# A nanobody against the helices of FliT

The starting design was a nanobody that sat against the helices of the flagellar protein FliT from Motiliproteus, mostly through its CDR3 loop. All structures and binding effects described here, however plausible, were computed rather than measured.

Target sequence: MTSTQIDLNGLISEVDQALRLGQELIEALETVKTEDELLPVLERRQQQLMSLPLERLQGVVLPSALTDKLSKLWQQDGQITDLAIQQRRAVSQAIKTFRKGQSGVKTYQNISQQSR

Starting nanobody: QVQLVESGGGSVQAGGSLRLSCVASGDTFRFRTFGWFRQAPGKEREGVAALITSDGSTYYADSVKGRFTVSLDNAKNTVYLQMNSLKPEDTALYYCAAGRSYLPPILAAYVYGYWGQGTQVTVSA

Numbering runs sequentially along each chain and follows no antibody scheme.

The binder's S101, L103, P105, Y110 and V111, all in CDR3, gathered around target W74, with several also reaching nearby leucines. S101 formed a hydrogen bond to target D77. Farther along the same helix, target D82 made salt bridges with the binder's R30 and R32 from CDR1 and R100 from CDR3.

## The helix face from target W74 to D82

The first design carried V111F, which put an aromatic ring where a CDR3 valine had rested against target W74. Predicted affinity for this variant went down sharply. No reliable pose emerged, so the reason can only be inferred: a broad, rigid ring may not have fitted beside the tryptophan.

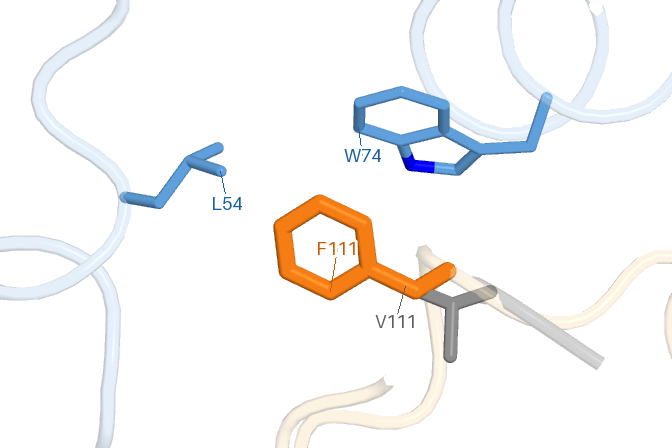
V111F near target L54 and W74, with the old side chain in gray, the new one in orange and target residues in blue. The close-ups each come from a single predicted structure, whose polar contacts are dashed; a bond that most other predictions lack is treated as absent in the text.

R32K exchanged one positive side chain for another in CDR1, where the arginine had lain against target T81 and paired with D82. The variant brought a large loss of predicted affinity and could not be placed with confidence. Charge alone was apparently insufficient. Arginine's flat guanidinium group offers a reach and a hydrogen-bonding geometry that lysine's amine cannot copy.

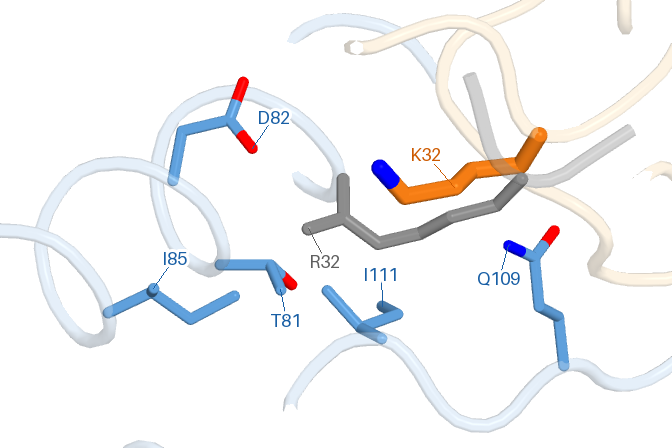
R32K with target T81, D82 and I85.

Y110D replaced a CDR3 tyrosine that had covered target T67, L70 and W74. This variant was predicted to engage the target far less strongly than the best design so far, still the starting one. Its position on FliT was uncertain. A short carboxylate probably suited this largely nonpolar patch poorly, since it offers little packing surface and is costly to strip of water.

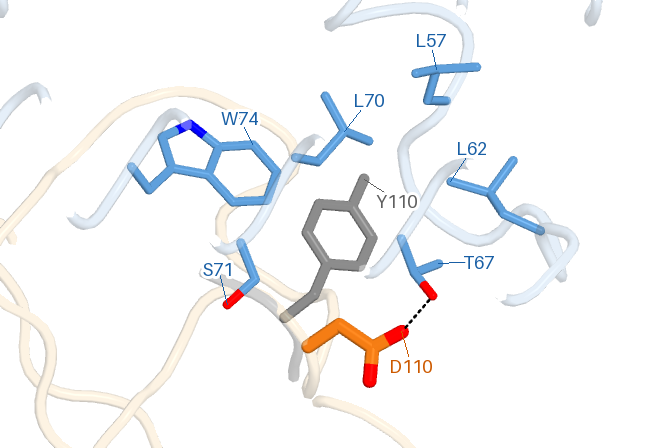
Y110D with target T67, L70, W74 and their neighbours.

R30E reversed the charge of a CDR1 residue that had touched target D82 and formed a salt bridge with it. Versus the best design so far, it was predicted to bind worse. The glutamate made no lasting contact and the pose shifted, so that binder Y110 gained target L62 while binder R100 left target G78. Trading attraction to D82 for repulsion was a likely cause.

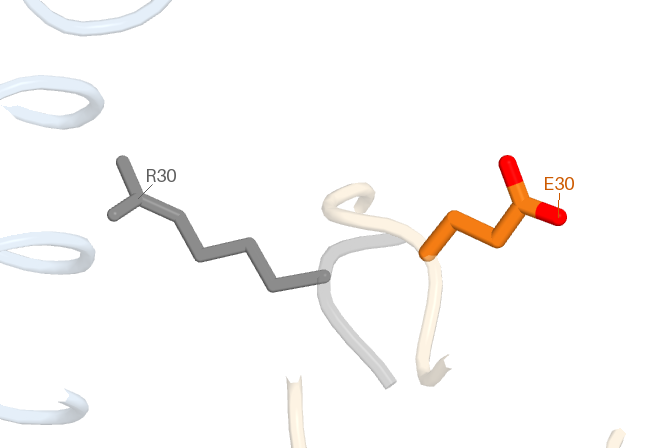
R30E, with the old binder laid onto the new pose.

S101T added a methyl group to the CDR3 serine that had nestled against target W74 and hydrogen-bonded to D77. Its effect was to reduce predicted binding greatly, leaving no trustworthy pose. Threonine retains a hydroxyl, so the trouble may have been its branch, which could crowd the helix or turn that hydroxyl away from its partner.

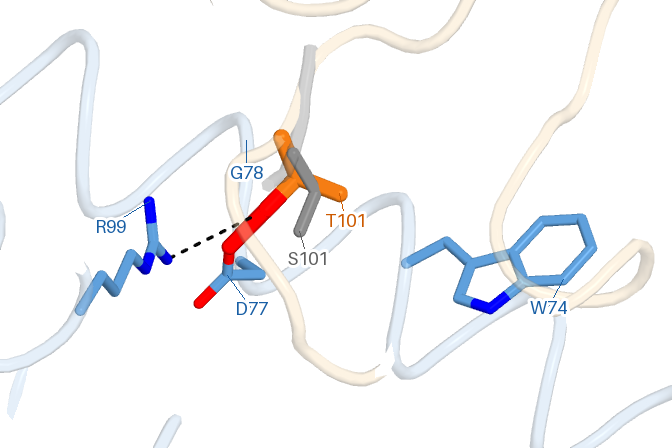
S101T beside target W74, D77 and G78.

Y110E returned to the tyrosine lying over target T67, L70 and W74, this time with glutamate. The computed verdict on binding: much worsened. No dependable arrangement was found. As with aspartate, the likely cost was the exchange of an aromatic surface for a charge, which an extra methylene did not offset.

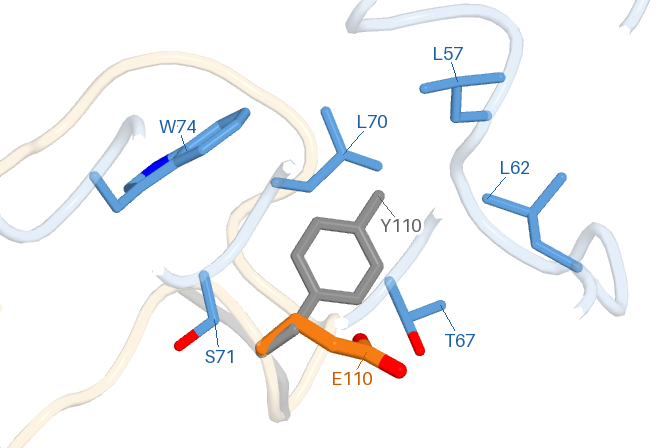
Y110E laid onto the earlier design's pose, near target T67, L70 and W74.

S101G removed the side chain that had contacted target W74 and D77. Predicted affinity fell steeply, and the binder had no well-defined placement. Glycine cannot make the side-chain hydrogen bond and may also loosen the loop. Together with threonine, it suggested that this position needed both a hydroxyl and a compact shape.

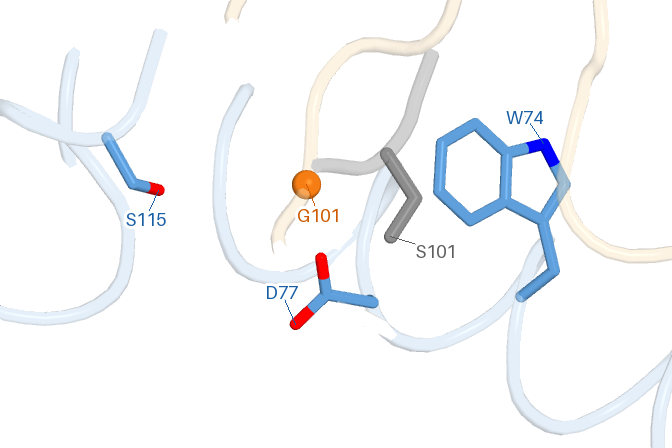
S101G beside target W74 and D77.

## CDR3 and CDR2 around target W74, Q75 and R99

G113S, again made on the starting design, added a small polar side chain to a CDR3 position with no steady target contact. The variant gave a gain in predicted affinity and became the best design so far. The serine only grazed target Q75, but the pose shifted: binder L103 reached target F98, and binder P104 left target L54. So faint a contact hardly explained the gain, which may have come indirectly from a change in the loop's shape. Subsequent designs kept G113S.

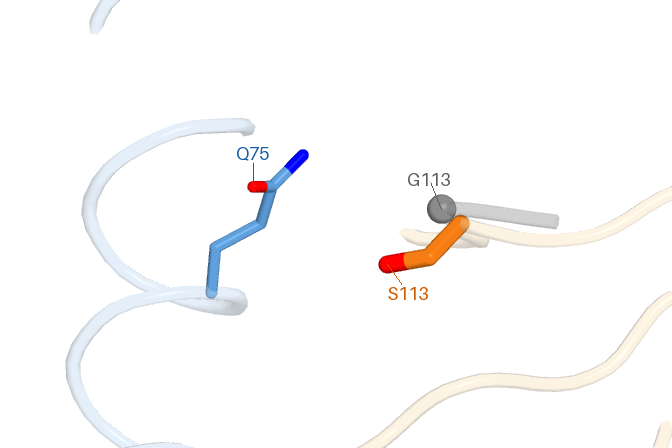
G113S next to target Q75.

S101H placed an imidazole ring at the serine that still touched target W74 and hydrogen-bonded to D77. The variant was expected to hold the target much less strongly than the G113S design did. It yielded no convincing pose. Histidine can form hydrogen bonds, but it was probably too large to make serine's in the same space.

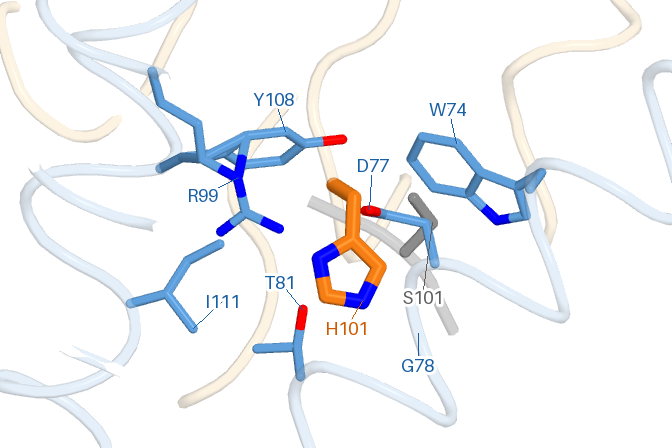
S101H among target W74, D77, G78 and T81.

D55W changed a CDR2 aspartate that, in the G113S design, formed a salt bridge with target R99. Against that design, it was modelled as binding far worse, and its contacts could not be assigned reliably. Loss of the charge pair, the bulk of the indole, or both could have been responsible.

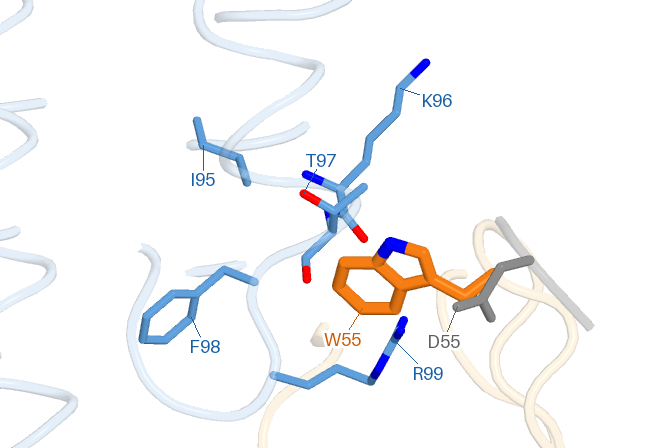
D55W laid onto the earlier design's pose, near target K96, F98 and R99.

Y110W enlarged the aromatic residue that now rested on target T67 and L70. Its effect was to leave predicted binding about as it was, and tyrosine was retained. The tryptophan kept both contacts and also reached target L57 and W74. Set beside the two acidic substitutions, this suggested that the patch welcomed an aromatic ring, although touching more residues brought no clear benefit.

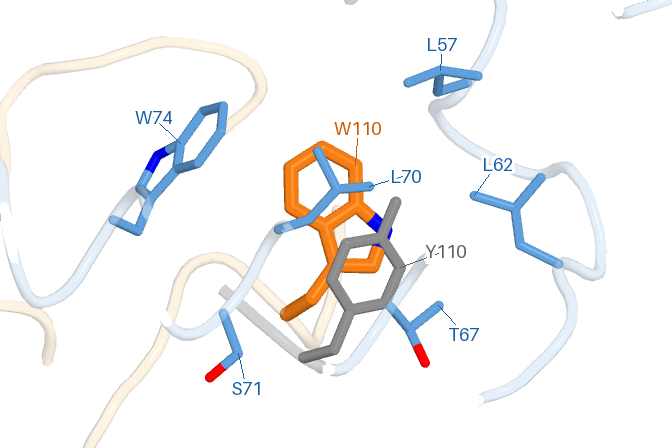
Y110W with target L57, T67, L70 and W74.

## The middle of CDR3, between target E55 and R99

P104R put a long, positive side chain in place of a proline that, in the best design so far, leaned on target R99. The computed verdict on binding: improved. The arginine lay against target E55, where its charge plausibly complemented the carboxylate, though freeing the backbone from proline's ring may also have helped. P104R was carried forward with G113S.

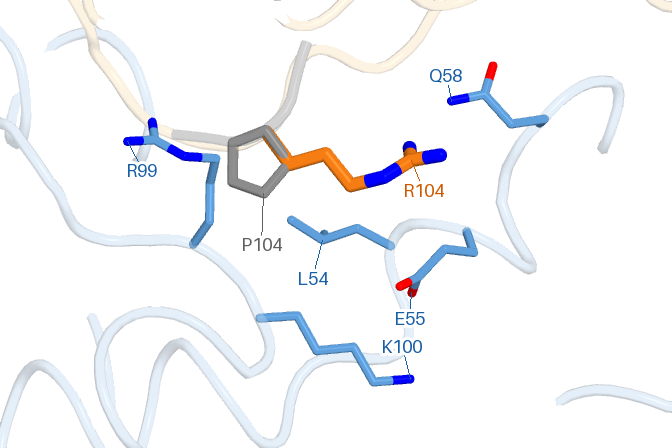
P104R with target E55, Q58 and R99.

I106Y replaced an isoleucine that had made nonpolar contacts with target L54 and W74. Predicted affinity went up relative to P104R/G113S, and this substitution was kept too. The tyrosine made a backbone hydrogen bond with target Q58 and a hydrogen bond to target R99.

Elsewhere, binder D55 gained a salt bridge to target K100, binder Y59 hydrogen-bonded to target R99, and binder L103 met target L54, while binder S101 lost its contact with target W74. The gain probably reflected this wider polar network as well as the tyrosine's own bonds.

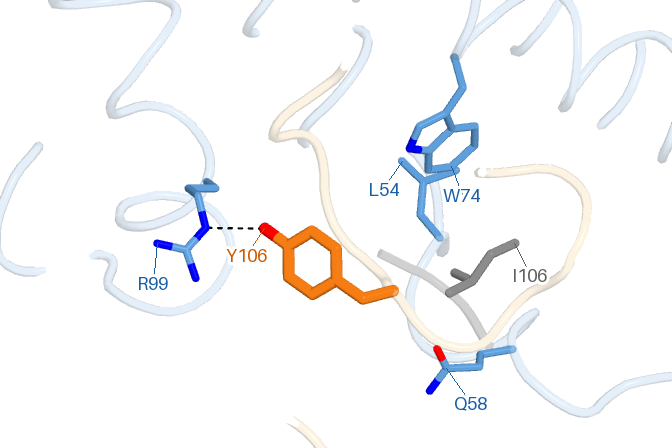
I106Y among target L54, Q58, W74 and R99.

## The flanks of CDR3, over target D82 and W74

R100I, made on P104R/I106Y/G113S, put a branched hydrocarbon where the binder's arginine had lain over target G78 and paired with D82. The variant showed a large loss of predicted affinity. Isoleucine only brushed target Q75 and G78, and the pose moved. Binder R32 lost its contact with target T81, while binder I52 and D55 lost their packing and salt bridge, respectively, with target R99. The arginine therefore seemed to help position the other loops as well.

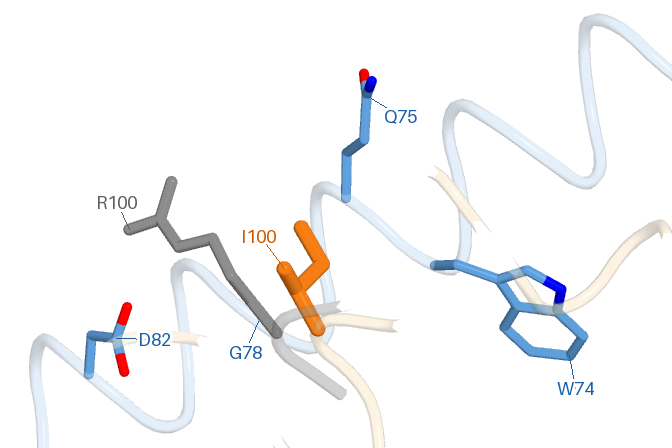
R100I with target Q75, G78 and D82.

V111Q introduced a flexible amide at the valine that touched target W74. The variant was predicted to engage the target about as strongly as the best design so far, and valine stayed. Glutamine preserved the contact with W74. Unlike phenylalanine, it could presumably bend to fit, laying its methylenes against the ring with its polar end toward water.

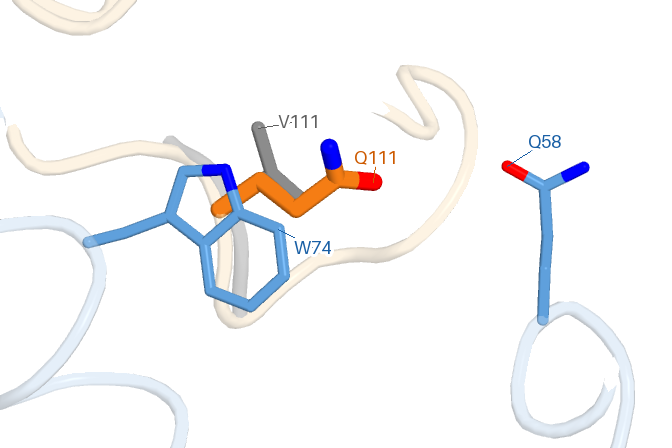
V111Q near target Q58 and W74.

R100W set an indole in place of the arginine that spanned target G78 and D82. Versus the best design so far, it was predicted to bind far worse. No credible pose was obtained. Isoleucine and tryptophan differ greatly in shape but both lack a positive charge, which pointed to the missing salt bridge as their shared problem.

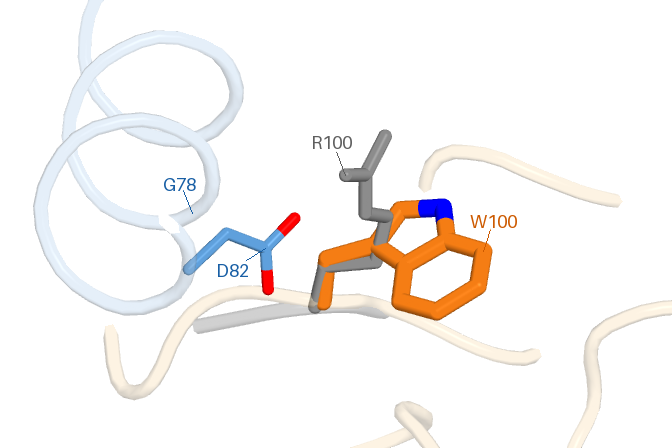
R100W laid onto the earlier design's pose, beside target G78 and D82.

## The whole interface

The best design overall was P104R/I106Y/G113S. It had a confidently modelled interface and was predicted to bind far better than the starting nanobody.

Final sequence: QVQLVESGGGSVQAGGSLRLSCVASGDTFRFRTFGWFRQAPGKEREGVAALITSDGSTYYADSVKGRFTVSLDNAKNTVYLQMNSLKPEDTALYYCAAGRSYLRPYLAAYVYSYWGQGTQVTVSA

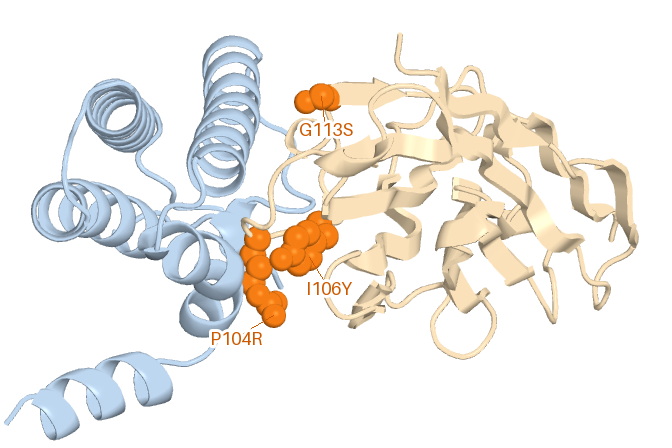
The final complex, with the target in pale blue, the binder in pale orange and the side chains that differ from the start as orange spheres.

At target D82, the predictions favored arginines at binder positions 30, 32 and 100. They disfavored a reversed charge at 30, nonpolar replacements at 100, and even lysine at 32. Next to target D77, they favored serine at binder position 101 over smaller, branched or larger alternatives.

Around target W74 and the nearby leucines, they favored tyrosine or tryptophan at binder position 110 and valine or glutamine at 111. Acids at 110 and phenylalanine at 111 were the choices to avoid. Binder L103 and P105 also covered this surface, although neither was varied.

Toward target E55, Q58 and R99, the predictions favored complementary polar groups. These were arginine at binder position 104, which formed a salt bridge with E55 in the final model despite lying near the like-charged R99, tyrosine at 106, and aspartate rather than tryptophan at 55. Serine was preferred to glycine at binder position 113, perhaps for loop shape. Overall, the favored binder kept its charge pairs and close fit along the target's W74 to D82 helix and added polar contacts around them.